# Exploring a nanobody interface with bleomycin resistance protein

The target is bleomycin resistance protein from Terriglobales, possibly just one domain of it.

Target sequence: MSLEACHPALGIFDVVLATSFYLQWLRFQLDWEHRPENGGPSIMEVSRDLAVLHLTEHYGADHRVHVFIGIDDLEELHQEISERPNHNMRPGIETAAWREEFMSVIDPFGNRLALIQQSS

Starting nanobody, numbered sequentially like the target: QVQLQESGGGLVQAGGSLRLSCAASGTTLSDYLTGWYRQAPGKEREFVATILDTGNTLYADSVKGRFTISRDNAKNTVYLQMNSLKPEDTAVYYCAVVEDVATGSLYWGQGTQVTVSS

Predicted starting complex, target first:
């Protein structure tokens, strides 16, 4: 028996804003979505490469989540998103005091993705 | 300065069709995510459909199969084709564009009334 991949669940309030951040800006893809008839919370699975997230109305804004995502070429992602139109988000590459380069992005709901340069 | 102007609303019988238009100036709609929302009296504004800069589309379950969002880049215009209309589709329909992913700020149109009678 072995445990498989871990899929963090992030709270969202608006599908359009979530789509703009995750699908359009960060180029995640929509794997599937489930919207219960009237009253159940919606959930979307989005992924890019091996990174998989669940976006759901179920957990609400007061449960902001930090997700650490390893990336093999942080500079390439930084350049990719810097070339997309966006008036206010200008994330930079930072160096943690103890080691790695990383870039933090915060979605419109307060969830944080810390993209951490892997390897070497 | 971004300006969005909706048109095409009106009164229609149940089972009928309408096509809404959202013409934009001061922005290029193909660069950003554009969507339609609606607000019925006494209800919160709700998502209806969105089209990504890639052309991919997403719909609310309540309209899936009946509504189609599309974009004409040459006219800088987004459309919502609404078929098989029901009385519960009665609402003010708003066009919106998301230019700021960080704050989630939206530019809104003025809205167009759609009324579906039985």
């Amino acid at each position: 028996m072995s445990l498989e991949a871990c899929h963090p669940a992030l709270g969202i309030f608006d599908v359009v804003l979530a789509t703009s951040f995750y699908l359009q800006w960060l180029r995640f893809q929509l794997d599937w979505e489930h919207r219960p008839e009237n009253g159940g919370p919606s959930i979307m699975e989005v992924s890019r490469d091996l990174a998989v997230l669940h976006l759901t109305e179920h957990y609400g804004a007061d449960h902001r989540v930090h997700v650490f995502i390893g990336i093999d070429d942080l500079e390439e992602l930084h350049q990719e998103i810097s070339e997309r139109p966006n008036h206010n988000m200008r994330p930079g590459i930072e160096t943690a005091a103890w080691r790695e380069e990383f870039m933090s992005v915060i979605d419109p709901f307060g969830n944080r993705l810390a993209l951490i340069q892997q390897s070497s | 300065q971004v300006q969005l102007q909706e048109s095409g609303g009106g009164l229609v019988q149940a089972g009928g069709s309408l096509r809404l238009s959202c013409a934009a100036s001061g922005t290029t709609l193909s660069d950003y995510l554009t969507g339609w929302y609606r607000q019925a009296p006494g209800k919160e504004r709700e998502f209806v459909a969105t089209i990504l800069d890639t052309g991919n589309t997403l719909y609310a379950d309540s309209v899936k199969g009946r509504f189609t969002i599309s974009r004409d880049n040459a006219k800088n215009t987004v459309y919502l084709q609404m078929n098989s209309l029901k009385p519960e589709d009665t609402a003010v329909y708003y066009c919106a564009v998301v230019e700021d992913v960080a704050t989630g700020s939206l530019y809104w149109g003025q809205g167009t009334q759609v009324t579906v009678s039985s």

The structures and outcomes here all come from computed predictions, not from measurements of binding.

## 1. Binder positions 32 and 53

Tighter or looser binding after p.Tyr32Val/p.Asp53Asn?

Prediction: Looser, so the starting design remains the reference.

In CDR1, Tyr32 rests against the target's Pro85. In CDR2, Asp53 forms a salt bridge with target Arg27 and a backbone hydrogen bond with Gln24. The mutant has no reliable pose. Neutral asparagine cannot form that salt bridge, a plausible cost, though shrinking the tyrosine may also matter.

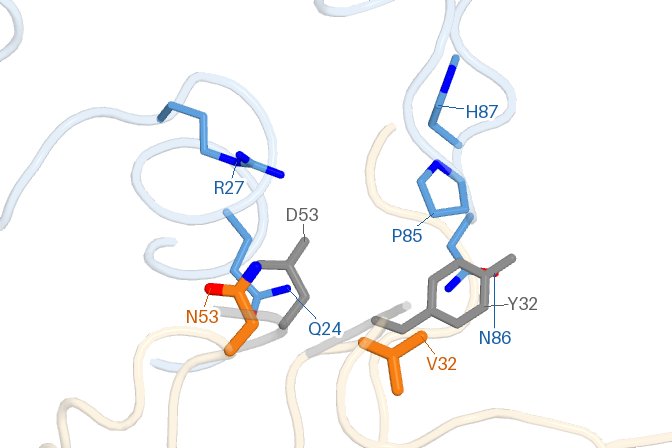
Binder p.Tyr32Val/p.Asp53Asn near target Gln24, Arg27 and Pro85, with old side chains gray, new ones orange and target residues blue. The close-ups each come from a single predicted structure, whose polar contacts are dashed; only those that persist from model to model count as bonds in the text.

## 2. Binder positions 32 and 101

Does p.Tyr32Met/p.Val101Leu damage binding to the target?

Prediction: It doesn't; binding improves, and this mutant becomes the reference.

Val101 in CDR3 lies against the target's Trp25, whereas leucine reaches Ser20, Phe21, Met89 and Pro108. The longer side chain probably fills this largely hydrophobic patch better. Met32 gives up target Pro85 and only grazes Gln24 and Asn86. Position 101 looks the likelier source of the gain, but neither substitution is tested alone.

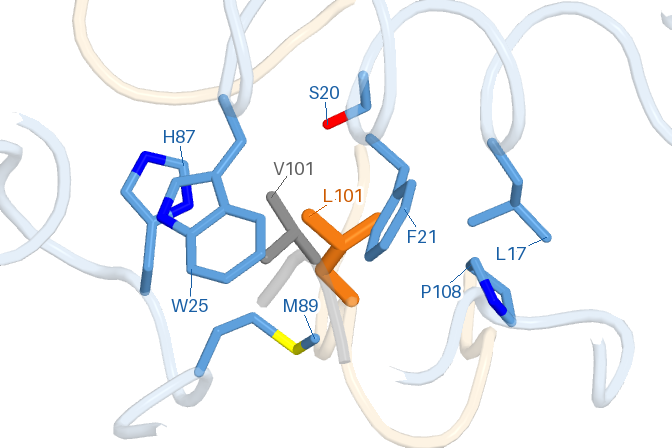
Binder p.Val101Leu among target Ser20, Phe21, Trp25, Met89 and Pro108.

## 3. Binder positions 33, 56 and 58

If p.Leu33Ala/p.Asn56Ser/p.Leu58Asp were the only difference from the reference, would binding remain the same?

Prediction: No, it would increase. All three substitutions carry forward.

In CDR2, a loosely placed Leu58 becomes an aspartate that pairs with the target's Arg35, despite the like charge of nearby Glu33. In CDR1, Leu33 covers target Val16, Thr19, Ser20 and Gln24, while alanine packs only against Ser20. Binder Leu52 gains contact with target Thr19 and Gln24, perhaps using the freed space. Position 56 has no lasting contact either way.

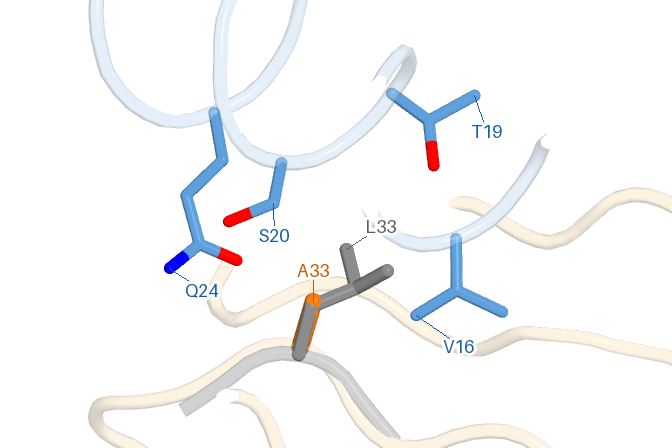
Binder p.Leu33Ala beside target Val16, Thr19, Ser20 and Gln24.

## 4. Binder positions 104 and 106

What happens to binding if we go with p.Gly104Asp/p.Leu106Val?

Prediction: It gets much weaker, and the reference stands.

In CDR3, Leu106 packs against the target's helical Leu17, and Gly104 skims Leu17 and Pro108. No dependable pose emerges for the mutant. Valine may be too short, and aspartate would bring charge to a nonpolar surface.

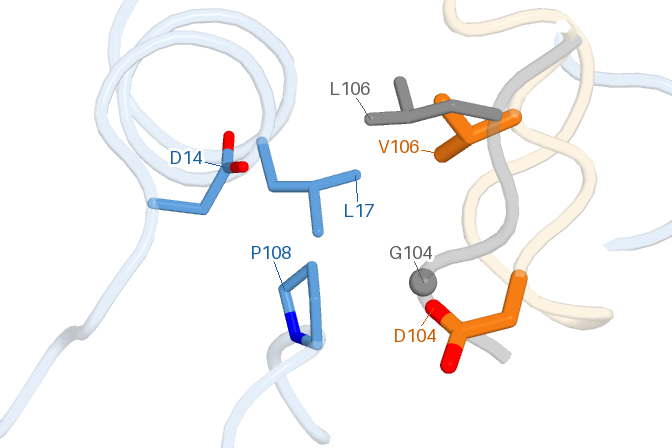
Binder p.Gly104Asp/p.Leu106Val near target Asp14, Leu17 and Pro108.

## 5. Binder positions 35 and 101

Tighter or looser binding after p.Gly35Asp/p.Leu101Met?

Prediction: Far looser, so neither substitution is kept.

Gly35 in CDR1 sits just off the target's Val16, and Leu101 in this reference nestles among target Ser20, Phe21, Trp25 and Met89. The mutant's placement is uncertain. Methionine is a conservative replacement, so burying an aspartate beside valine is the stronger suspect.

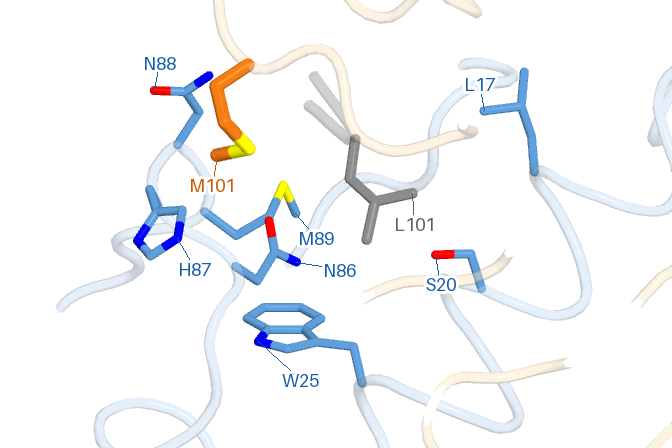
Binder p.Leu101Met, overlaid on the reference pose, near target Ser20, Trp25 and Met89.

## 6. Binder positions 101 and 104

Does p.Leu101Gly/p.Gly104Val damage binding?

Prediction: It does, severely, and the reference is unchanged.

The pose shifts. Gly101 has no side chain to fill the target's Phe21, Trp25 and Met89 patch, and merely brushes Asn88. Val104 packs against target Pro108 more fully than glycine does, but that apparently cannot replace the lost hydrophobic anchor.

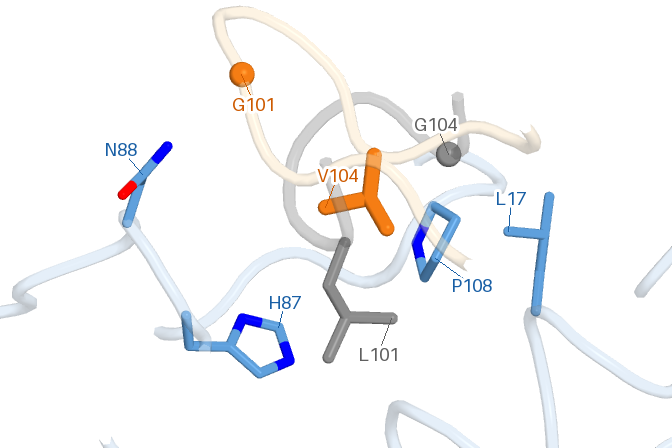
Binder p.Leu101Gly/p.Gly104Val near target Leu17, Asn88 and Pro108, with the reference overlaid on the new pose.

## 7. Binder positions 52 and 100

If p.Leu52Arg/p.Asp100Asn were the only change, would binding remain the same?

Prediction: No, it would decrease. We keep the reference.

Leu52 lies along the target helix at Thr19, Leu23 and Gln24. Arginine, in a different pose, instead finds target Glu57 for a salt bridge and the Phe13 backbone for a hydrogen bond. In CDR3, Asn100 loses the hydrogen bond Asp100 makes to target Asn88. The new polar contacts seem a poor exchange.

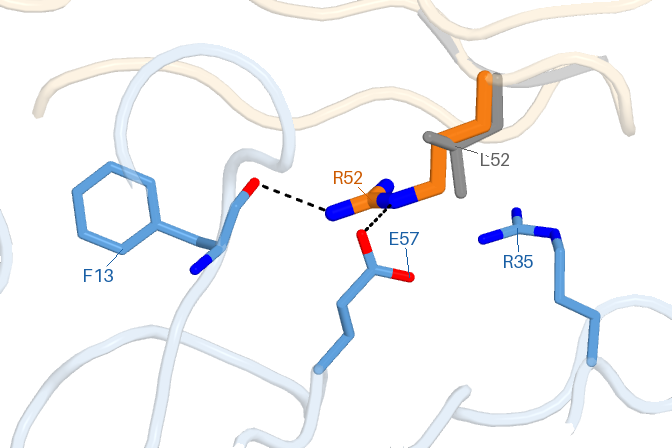
Binder p.Leu52Arg near target Phe13 and Glu57, with the reference overlaid on the new pose.

## 8. Binder positions 52 and 53

What happens to binding with p.Leu52Ile/p.Asp53Gln?

Prediction: It weakens sharply, and the mutant is set aside.

Ile52 keeps the target's Thr19 and Leu23 but loses Gln24. Gln53 retains aspartate's contacts with target Gln24, while the Arg27 salt bridge becomes a hydrogen bond. As in mutant 1, the lost charge may matter, though these modest changes hardly explain so large a drop.

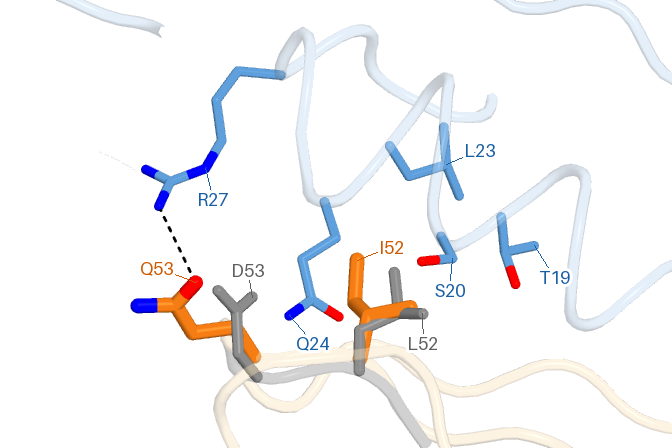
Binder p.Leu52Ile/p.Asp53Gln beside target Thr19, Leu23, Gln24 and Arg27.

## 9. Binder positions 32 and 50

Tighter or looser binding after p.Met32Lys/p.Thr50Val?

Prediction: Tighter, making this mutant the new reference.

Thr50 in CDR2 only grazes the target's Val16 and Thr19. Valine has nearly the same shape, with a methyl in place of the hydroxyl, and packs against Val16. That nonpolar match plausibly helps. Lys32, like methionine, hardly reaches target Gln24, so its contacts do not reveal its contribution.

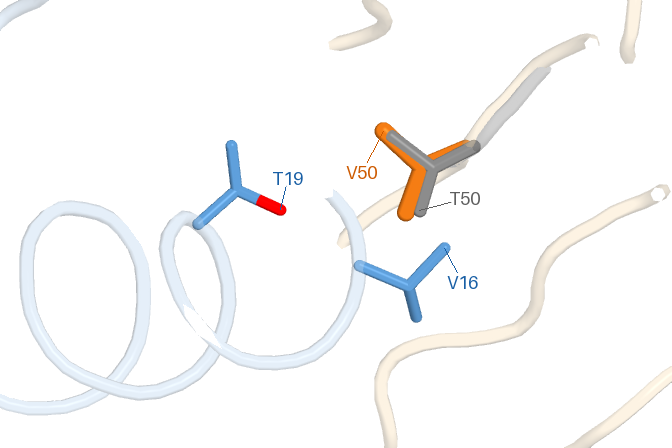
Binder p.Thr50Val next to target Val16 and Thr19.

## 10. Binder positions 52 and 54

Does p.Leu52Lys/p.Thr54Val damage binding?

Prediction: It does; binding suffers, and the reference holds.

The binder adopts a different pose, with Lys52 pairing with the target's Glu57 instead of covering Thr19, Leu23 and Gln24. Val54 loses threonine's faint touch on target Arg27. The echo of Arg52 suggests that positive charge here draws CDR2 away from the helix.

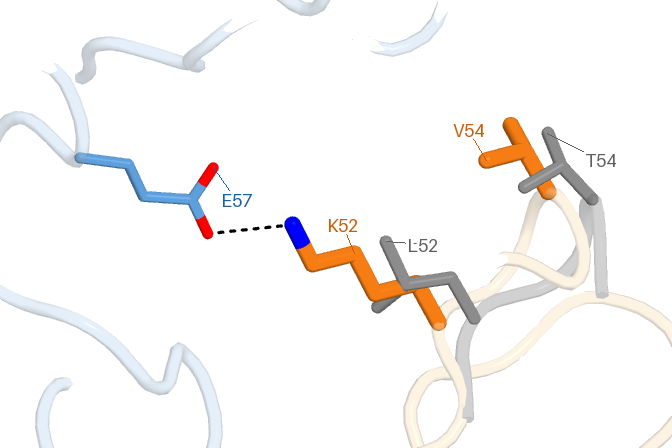
Binder p.Leu52Lys/p.Thr54Val with target Glu57, the reference overlaid on the new pose.

## 11. Binder positions 52 and 98

If p.Leu52His/p.Val98Met were the only change, would binding remain the same?

Prediction: No, it would fall steeply. Neither substitution carries forward.

Leu52 and CDR3's Val98 both meet the target helix, the latter at Leu17. The mutant cannot be placed with confidence. Histidine's polar ring may fit poorly by target Leu23, and the longer methionine could crowd Leu17.

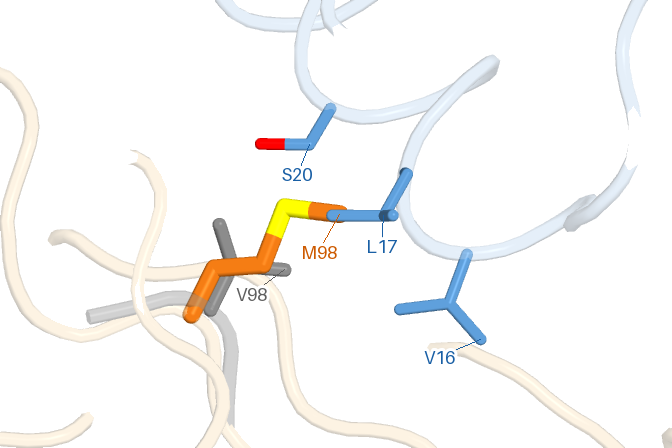
Binder p.Val98Met, overlaid on the reference pose, near target Val16, Leu17 and Ser20.

## 12. Binder positions 35, 104 and 106

What happens to binding with p.Gly35Tyr/p.Gly104Trp/p.Leu106Ile?

Prediction: It becomes far weaker, leaving the reference in place.

Gly35 lies near the target's Val16, Gly104 near Leu17 and Pro108, and Leu106 against Leu17. The mutant yields no trustworthy pose. Aromatic rings may simply not fit where the glycines sit, and isoleucine's different branching could disturb the packing too.

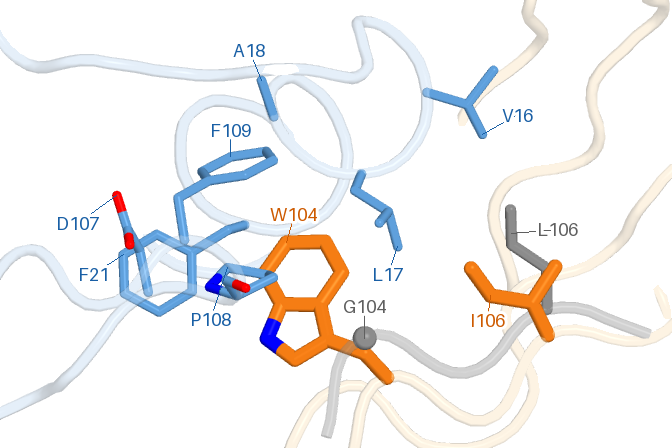
Binder p.Gly104Trp/p.Leu106Ile, overlaid on the reference pose, near target Leu17, Phe21 and Pro108.

## 13. Binder positions 54, 58 and 100

Tighter or looser binding after p.Thr54Asp/p.Asp58Gln/p.Asp100Tyr?

Prediction: Much looser, so the reference stays.

Asp58 pairs with the target's Arg35 and Asp100 hydrogen bonds to its Asn88, while Thr54 only skims Arg27. The mutant's pose is unresolved. Glutamine lacks the charge and tyrosine is far bulkier than aspartate, so both polar links are probably compromised.

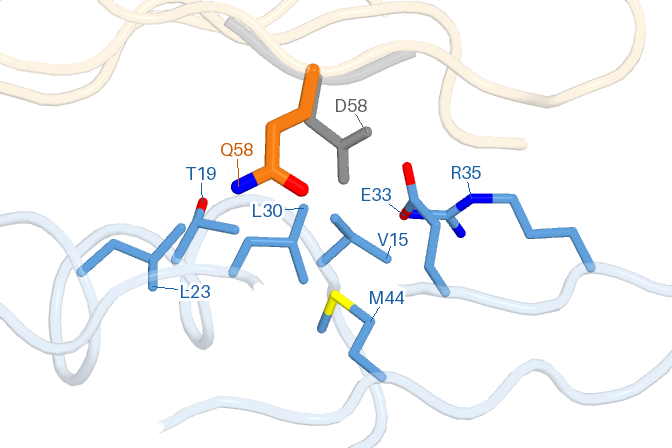
Binder p.Asp58Gln, overlaid on the reference pose, near target Leu30, Glu33 and Arg35.

## 14. Binder positions 50, 52 and 101

Does p.Val50Ile/p.Leu52Ala/p.Leu101Phe damage binding?

Prediction: It does, badly, and all three substitutions are dropped.

Val50 meets the target's Val16, Leu52 its Leu23 region, and Leu101 the patch around Phe21 and Trp25. No convincing pose is found. Every replacement is nonpolar, which points to size: alanine may leave a gap, while isoleucine and phenylalanine may overfill their sites.

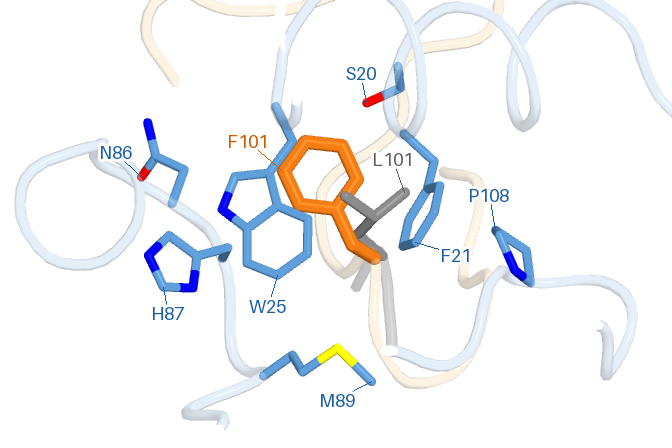
Binder p.Leu101Phe near target Phe21, Trp25 and Met89.

## 15. Binder positions 52 and 101

If p.Leu52Ser/p.Leu101Ile were the only change, would binding remain the same?

Prediction: No, it would drop greatly. The reference is retained.

In a different pose, Ser52 makes no persistent contact, and Ile101 leaves the target's Phe21 and Trp25 patch for its strand residues Leu30 and Met44. Small, polar serine probably cannot cover the helix as leucine does, though isoleucine may share the blame.

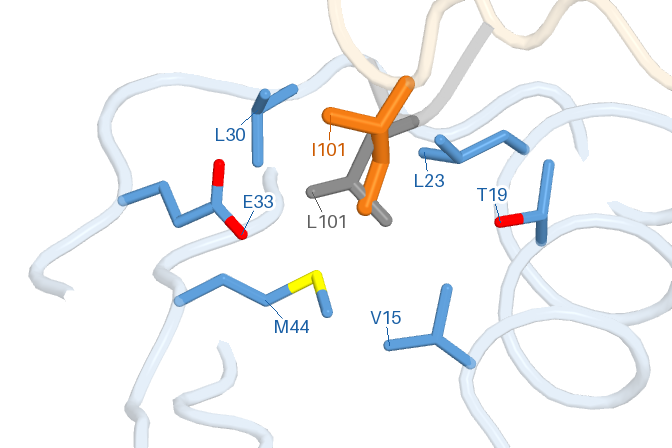
Binder p.Leu101Ile near target Leu30 and Met44, with the reference overlaid on the new pose.

## 16. Binder positions 98 and 101

What happens to binding with p.Val98Gly/p.Leu101Lys?

Prediction: It weakens greatly, and the mutant goes no further.

Glycine removes the side chain that meets the target's Leu17, and lysine puts charge where leucine sits among target Phe21, Trp25 and Met89. There is no reliable pose to inspect, but both changes plausibly erode CDR3's hydrophobic grip.

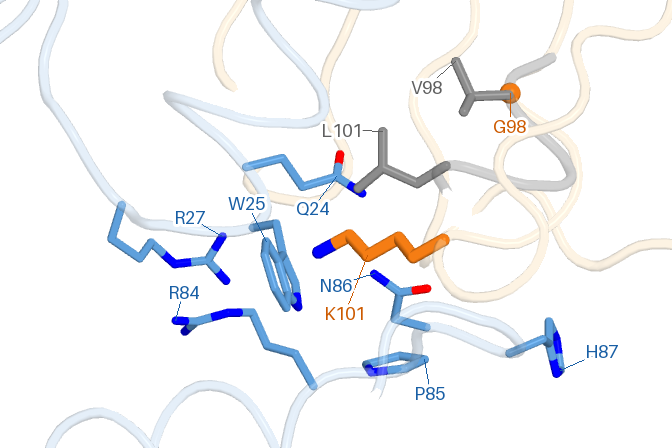
Binder p.Val98Gly/p.Leu101Lys, overlaid on the reference pose, with target Gln24, Trp25 and Arg27.

## 17. Binder positions 52, 59 and 106

Tighter or looser binding after p.Leu52Phe/p.Tyr59Trp/p.Leu106Val?

Prediction: Far looser, so we stay with the reference.

Leu52 and Leu106 pack against the target helix, while CDR2's Tyr59 only brushes target Glu33 and Arg35. The mutant settles into no credible pose. Phenylalanine may be too bulky beside target Leu23 and valine too short for Leu17; tryptophan's role is unclear.

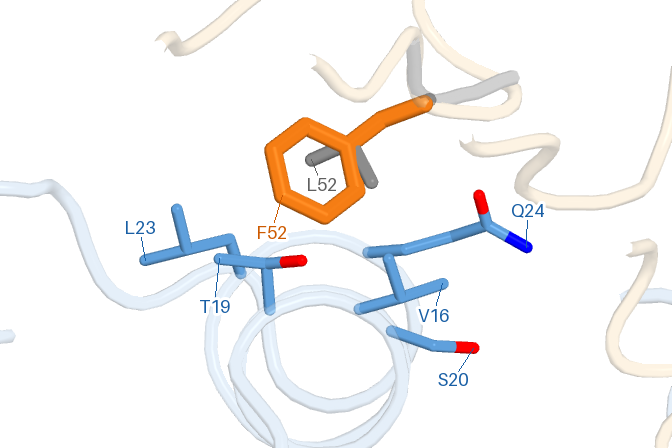
Binder p.Leu52Phe, overlaid on the reference pose, near target Thr19, Leu23 and Gln24.

## 18. Binder positions 33 and 106

Does p.Ala33Asn/p.Leu106Ile damage binding?

Prediction: It does, heavily, and neither substitution is adopted.

Ala33 sits against the target's Ser20, with a backbone hydrogen bond to Gln24, and Leu106 meets target Leu17. The mutant's pose is uncertain. The larger leucine is tolerated at 33 in the starting design, so asparagine's polarity is more suspect than its size. Isoleucine's branching may also hurt.

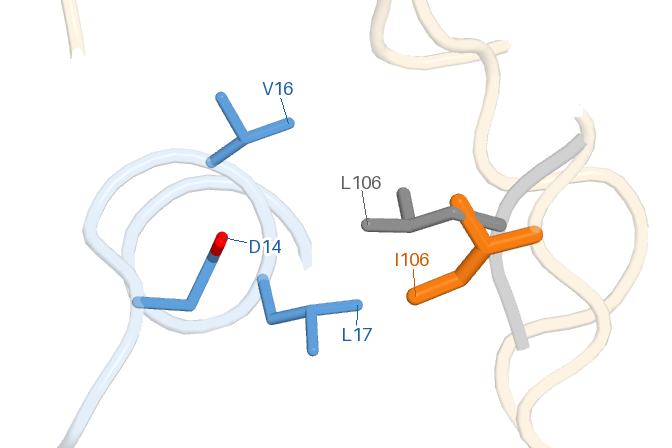
Binder p.Leu106Ile, overlaid on the reference pose, near target Asp14, Val16 and Leu17.

## 19. Binder positions 50, 54 and 58

If p.Val50Thr/p.Thr54Asp/p.Asp58Asn were the only change, would binding remain the same?

Prediction: No, it would decrease sharply. The reference stands.

Thr50 again only grazes the target's Val16 and Thr19, and Asp54 finds no stable partner. Asn58 trades the salt bridge with target Arg35 for packing against Leu23 and Leu30. Framework Glu46 pairs with that arginine instead, while framework Phe47 loses target Val16. The result is consistent with Val50 and Asp58 helping, without separating them.

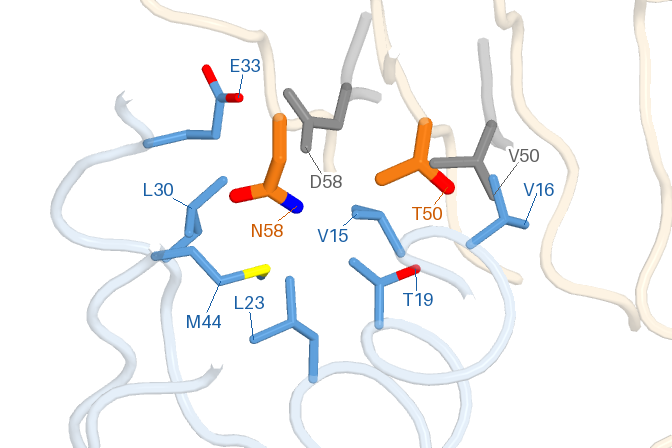
Binder p.Val50Thr/p.Asp58Asn near target Val16, Thr19, Leu23 and Leu30.

## What the target wants from a binder

The best design is mutant 9, which carries p.Tyr32Lys/p.Leu33Ala/p.Thr50Val/p.Asn56Ser/p.Leu58Asp/p.Val101Leu relative to the start. It is predicted to bind far better, with a confidently modelled interface.

Final sequence: QVQLQESGGGLVQAGGSLRLSCAASGTTLSDKATGWYRQAPGKEREFVAVILDTGSTDYADSVKGRFTISRDNAKNTVYLQMNSLKPEDTAVYYCAVVEDLATGSLYWGQGTQVTVSS

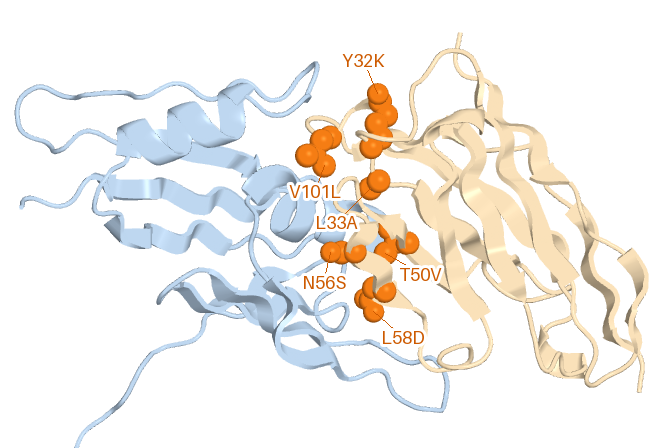
The final complex, with the target pale blue, the binder pale orange and side chains that differ from the start as orange spheres.

The predictions favor closely fitted nonpolar side chains along the target helix. Binder Val50 and framework Tyr37 and Phe47 cover target Val16, while binder Val98 and Leu106 cover Leu17. Binder Ala33 meets target Ser20, Leu52 spans Thr19, Leu23 and Gln24, and Leu101 fills the patch at Phe21, Trp25 and Met89.

Around that core, they favor binder aspartates: Asp53 for target Arg27, Asp58 for Arg35 and Asp100 for Asn88. Binder Tyr37 also hydrogen bonds to target Asp14, framework Lys64 pairs with target Glu33, and binder residues 31, 33 and 53 make backbone hydrogen bonds with target Gln24.

The predictions argue against neutralizing those aspartates, replacing binder Leu52, Leu101 or Leu106, and adding bulk or charge at binder Gly35 and Gly104. Because every mutant combines substitutions, these preferences are inferred from patterns across the series.